# Substitutions in a nanobody directed at a bacterial CRM domain-containing protein

Target, a bacterial CRM domain-containing protein (possibly a single domain of it): MYEFPLTGAQRTFLRGLGQRLEPALKVGKGGLTPAFYSELQKQLRAHELVKLRFLGVERDERASLCDEIADQGRCVCVGSVGHTALFYRQNPEPAERSIALP

Starting nanobody (VHH), the binder: AVQLQASGGGFVQPGGSLRLSCAASGFTFSKYNMGWFRQAPGKEREFVSAILSIYGLTYYADSVKGRFTISRDNSKNTVYLQMNSLRAEDTATYYCAAARLVGANLNGGFDYWGQGTQVTVSS

The site combined target helix residues F13, L17 and H47, strand residue L49, loop residues R20 and L21, and a stretch near the C terminus, P94 to A100. The binder's CDR2 loop lay against target R20, L21, H47 and L49, while CDR3 ran along the C-terminal stretch. Residues are numbered sequentially along each chain, not by an antibody scheme.

All structures and effects on binding described here were predicted by computer, and none was measured at the bench. A script chose each substitution and applied it to the parent sequence, meaning the best design up to that point.

## CDR2 and the CDR3 edge near target F13

The first variant carried I54Q in CDR2, where the isoleucine rested against target H47 and I99. Predicted affinity fell sharply, and I54 was kept. The variant could not be placed on the target with confidence, so its contacts were uncertain. A polar amide was probably a poor replacement for a branched hydrocarbon between those side chains.

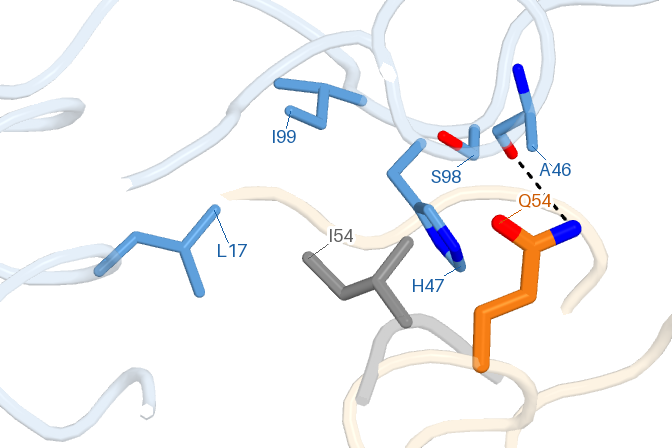
Binder I54Q near target L17, A46, H47, S98 and I99, with the old side chain in gray, the new one in orange and target residues in blue. Only one of the repeated predictions is pictured each time, with dashes for its possible hydrogen bonds; only those that persist from model to model count as bonds in the text.

Y59Q replaced a CDR2 tyrosine that lay against target R20. Predicted affinity was essentially unchanged, and the parent sequence stood. The glutamine only grazed R20, which suggested that the ring's contact had contributed little.

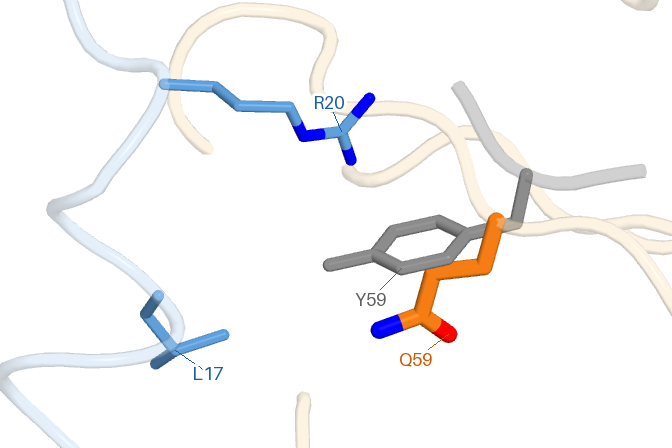
Binder Y59Q with target L17 and R20.

In CDR3, G103A added a methyl group to a residue that made only glancing contact with target F13 and A100. Predicted affinity rose, and this variant became the parent sequence. The alanine touched those residues just as lightly, but its binder neighbor V102 now reached target L17. Alanine allows fewer backbone conformations than glycine and may have steadied the loop in a useful position.

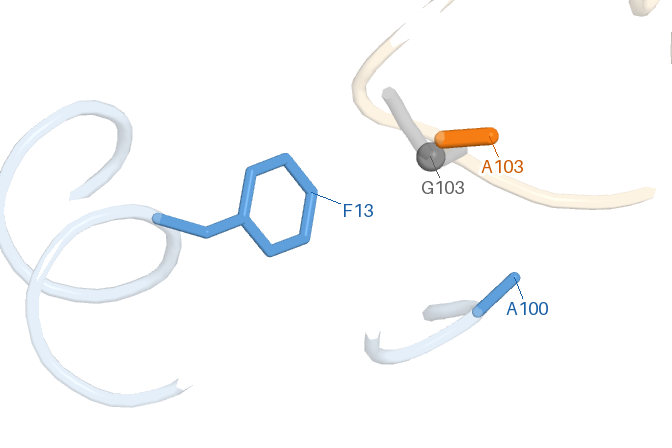
Binder G103A with target F13 and A100.

Y55R altered a CDR2 tyrosine that nestled among target L21, H47 and L49 and hydrogen-bonded to the L49 backbone. A large fall in predicted affinity followed, and the tyrosine stayed. No reliable binding arrangement emerged. A flexible, charged arginine presumably could not substitute for a flat ring in this largely nonpolar setting.

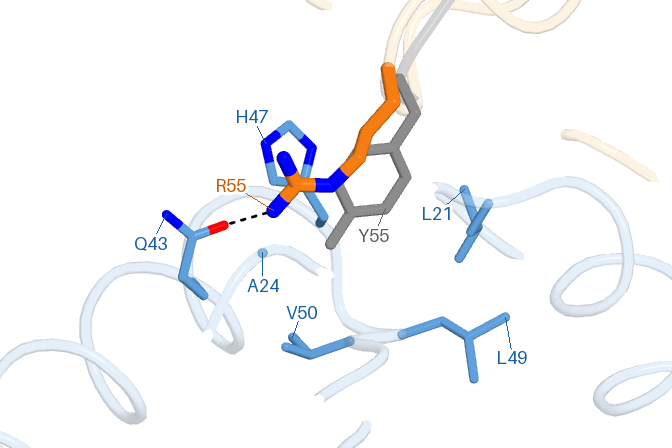
Binder Y55R with target L21, A24, Q43, H47, L49 and V50.

## CDR2 at target R20 and L21

T58D put a negative charge on a binder residue whose backbone hydrogen-bonded to target R20. Predicted affinity held level, so the substitution was not adopted. The aspartate kept the backbone bond and formed a salt bridge with R20, while binder L57 lost its contact with that arginine. The gain and loss may have cancelled, or the ion pair may have barely repaid the cost of shedding water.

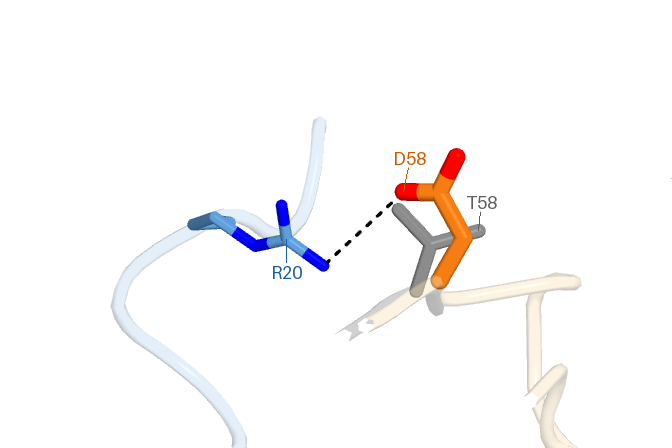
Binder T58D with target R20.

Next door, L57T shortened a leucine that leaned on both target R20 and L21. Predicted affinity fell steeply, and L57 was retained. Threonine still met R20 but no longer packed against L21, and binder I54 lost its contact with target I99. The leucine's nonpolar reach toward L21 seemed to help seat CDR2.

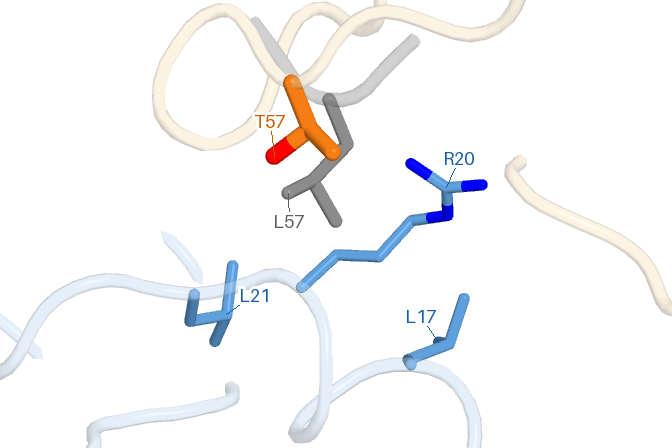
Binder L57T with target L17, R20 and L21.

## CDR3 along the target's C-terminal stretch

V102I enlarged a binder valine that touched target L17 and I99 and paired, backbone to backbone, with S98 and A100. There was no appreciable change in predicted affinity, and valine remained. Isoleucine preserved these interactions and added side-chain contact with S98, although binder I54 lost its packing against target I99. The position apparently had room for an extra carbon but drew no net benefit from it.

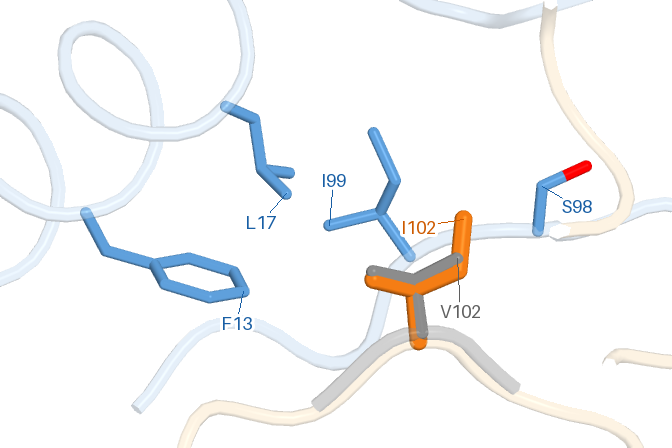
Binder V102I with target F13, L17, S98 and I99.

L101Q exchanged a binder leucine lying across target R97, S98 and A100 for a polar residue of similar size. Predicted affinity rose, and the substitution joined G103A in the parent sequence. Glutamine kept those contacts and added target I99. Binder R100 also gained packing against target E96 and a hydrogen bond to its backbone. An amide may have suited this rather polar stretch better, letting the adjoining part of CDR3 settle against it.

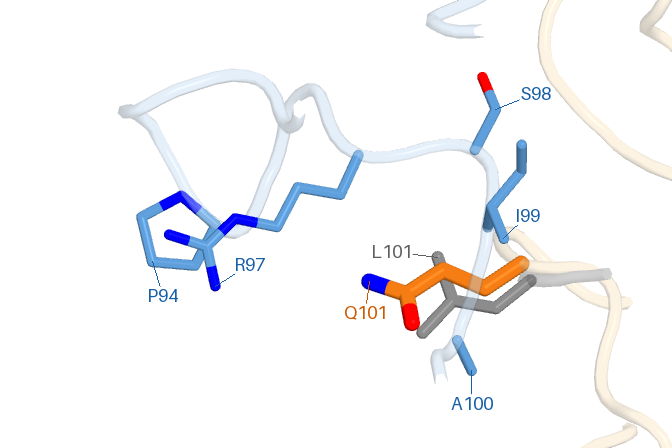
Binder L101Q with target P94, R97, S98, I99 and A100.

Q101K then replaced that glutamine, which spanned target R97 through A100, with lysine. Predicted affinity fell, leaving Q101 in place. Lysine touched the same residues, so the contacts did not explain the difference. One possibility was that a positive charge was unfavorable near target R97 and binder R100.

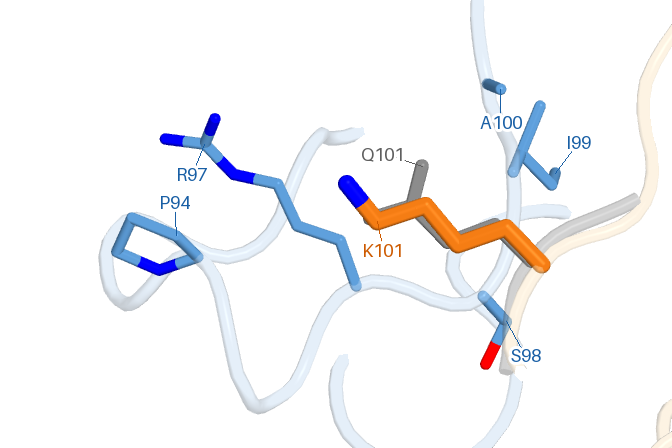
Binder Q101K with target P94, R97, S98, I99 and A100.

## Both loops around target F13, L17 and R20

T58D was tried again, now alongside Q101 and A103. In this parent sequence, the threonine had a further hydrogen bond to target R20 besides the one from its backbone. Predicted affinity again stayed about the same, and T58 was kept. Aspartate retained the backbone bond and made a salt bridge to R20, apparently trading one polar interaction for another of similar worth.

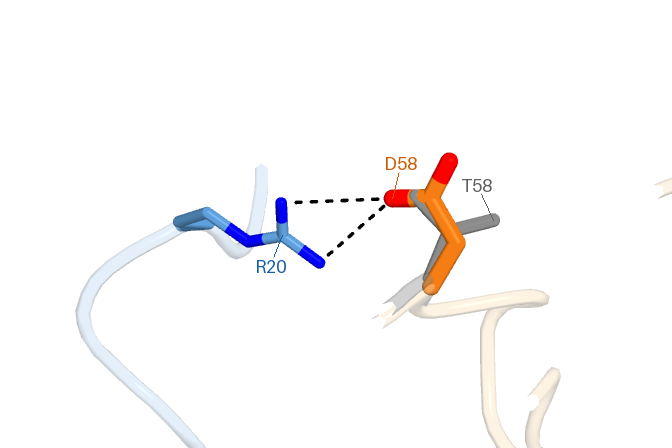
Binder T58D, in its repeat appearance, with target R20.

V102H introduced an imidazole ring where the binder's valine contacted target L17 and I99 and its backbone paired with S98 and A100. The fall in predicted affinity was large, and the variant was set aside. Its position on the target was uncertain. Since isoleucine had been tolerated, the likely need was for an aliphatic side chain, with histidine too polar or too broad to preserve the backbone pairing.

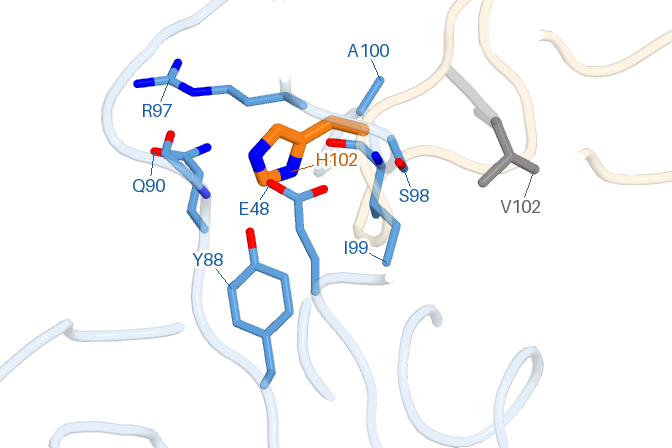
Binder V102H, laid onto the pose of the parent sequence, with target E48, Y88, Q90, N91 and R97 to A100.

In CDR2, L52E changed a leucine that only brushed target L17. Predicted affinity fell markedly, and leucine was retained. No dependable model of the complex resulted, and the slight original contact hardly accounted for this. A carboxylate may have been costly beside the nonpolar L17, or the leucine may have supported the binder's own loop structure.

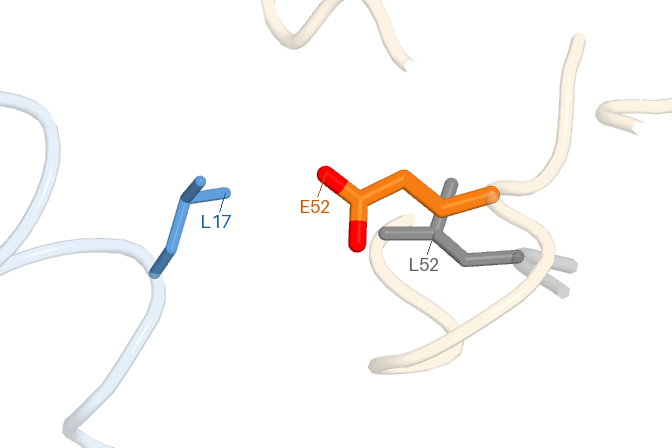
Binder L52E with target L17.

A103L placed a larger side chain where the binder's alanine lightly touched target F13 and A100. Predicted affinity fell far below that of the parent sequence, which kept A103. Leucine packed against target A100, and binder Y59 against target R20. Binder Q101 gained a hydrogen bond to the target I99 backbone but lost contact with R97. Despite the added contacts, the bulk may have pushed CDR3 out of its preferred fit, whereas alanine could restrain the loop without crowding it.

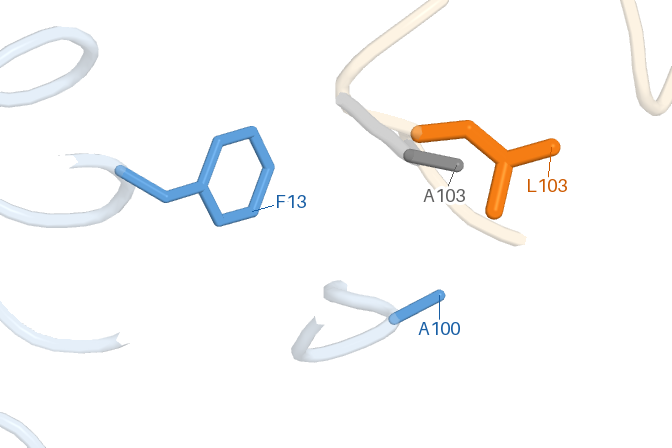
Binder A103L with target F13 and A100.

## CDR3 away from the contact surface

G108V replaced a binder glycine that had no consistent contact with the target. Predicted affinity rose, and V108 was carried forward with Q101 and A103. The valine made no lasting contact either, so the interface offered no direct explanation. A β-branched residue might have limited the flexibility of CDR3 or improved packing within the nanobody.

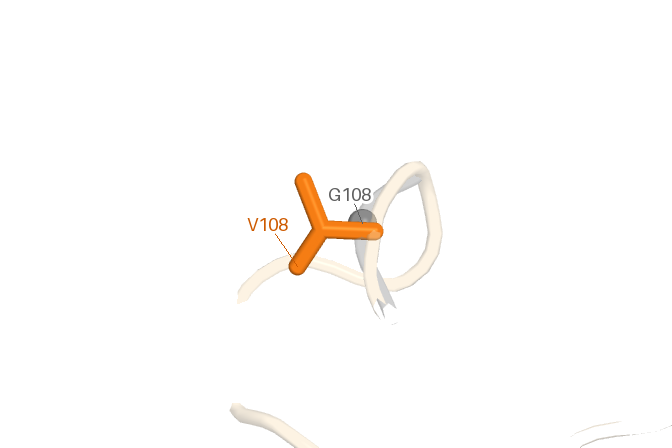
Binder G108V, with no target residue near enough to be drawn.

## CDR2 at target H47 and L49

Y55F removed the hydroxyl from the binder tyrosine that lay against target L21, H47 and L49 and bonded to the L49 backbone. The result was a fall in predicted affinity, and Y55 stayed. Phenylalanine still met L21 and H47 but lost both the hydrogen bond and the packing at L49, while binder I54 lost contact with target I99. The penalty was milder than with arginine, albeit in a different parent sequence, suggesting that ring and hydroxyl each contributed.

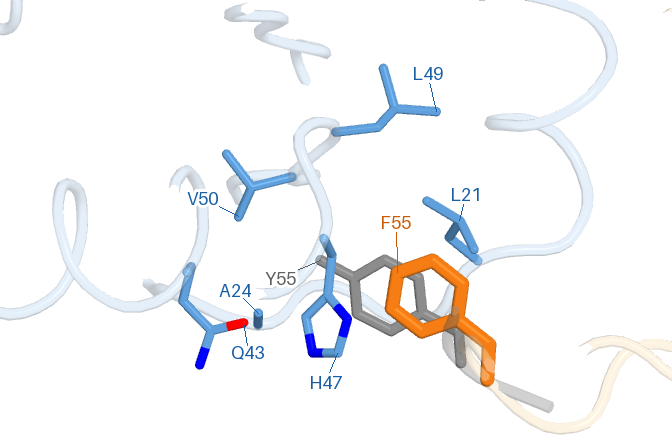
Binder Y55F with target L21, A24, Q43, H47, L49 and V50.

I54Q was repeated in the current parent sequence, where the isoleucine still rested on target H47 and I99. Predicted affinity fell, though less severely than before, and isoleucine was again kept. Glutamine stayed against H47 and hydrogen-bonded to target H47 and S98, but gave up I99. Binder R100 also lost its bond to the target A95 backbone. The new polar bonds evidently did not make up for these losses. The accumulated CDR3 substitutions may have softened the effect, but none could be singled out.

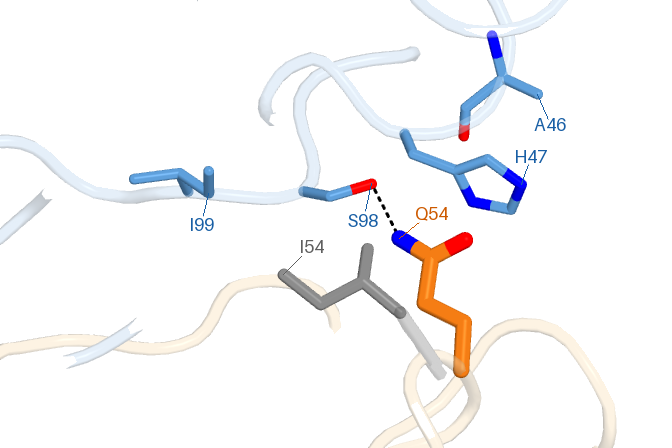
Binder I54Q with target A46, H47, S98 and I99.

## CDR3 at target A95 to R97

R100W replaced a binder arginine that hydrogen-bonded to the backbone of target A95 and R97 and lay against E96. Predicted affinity fell heavily, and R100 was retained. The variant had no well-defined placement on the target. Arginine can donate hydrogen bonds in several directions from the end of a flexible chain, an arrangement that a rigid indole probably could not reproduce.

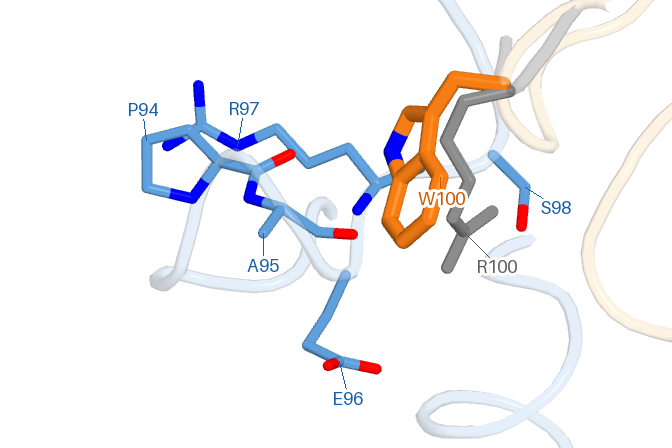
Binder R100W, laid onto the pose of the parent sequence, with target P94, A95, E96, R97 and S98.

## The whole interface

The best design combined L101Q, G103A and G108V, all in CDR3, and its predicted affinity was far above that of the starting nanobody.

Final sequence: AVQLQASGGGFVQPGGSLRLSCAASGFTFSKYNMGWFRQAPGKEREFVSAILSIYGLTYYADSVKGRFTISRDNSKNTVYLQMNSLRAEDTATYYCAAARQVAANLNVGFDYWGQGTQVTVSS

Its interface was modelled with confidence. It also included a salt bridge from binder K31, in CDR1, to target E96, and contact between binder A104 and target F13. Neither binder position was varied, so their importance remained untested.

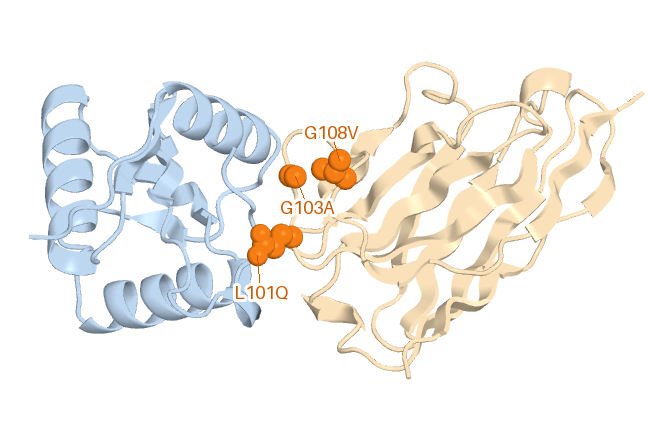
The final complex, with the target in pale blue, the binder in pale orange and side chains that differ from the start as orange spheres.

In CDR2, the predictions favored a largely nonpolar surface: I54 against target H47 and I99, L57 against target L21, and Y55 with both its ring and its hydrogen bond to the target L49 backbone. Leucine was also strongly preferred to glutamate at binder position 52. Positions 58 and 59 were more tolerant, and a salt bridge from position 58 to target R20 brought no advantage.

In CDR3, they favored close tracking of the target's C-terminal backbone. This meant arginine at 100 to donate hydrogen bonds, neutral glutamine at 101 over leucine or lysine, and valine or isoleucine at 102 to meet target L17 and I99 while the backbones paired. Alanine at 103 and valine at 108 were preferred to glycine, possibly because they steadied the loop. The changes to avoid, on these predictions, were polar or charged replacements in the CDR2 patch, loss of the Y55 hydroxyl, aromatic rings at 100 or 102, positive charge at 101 and bulk at 103.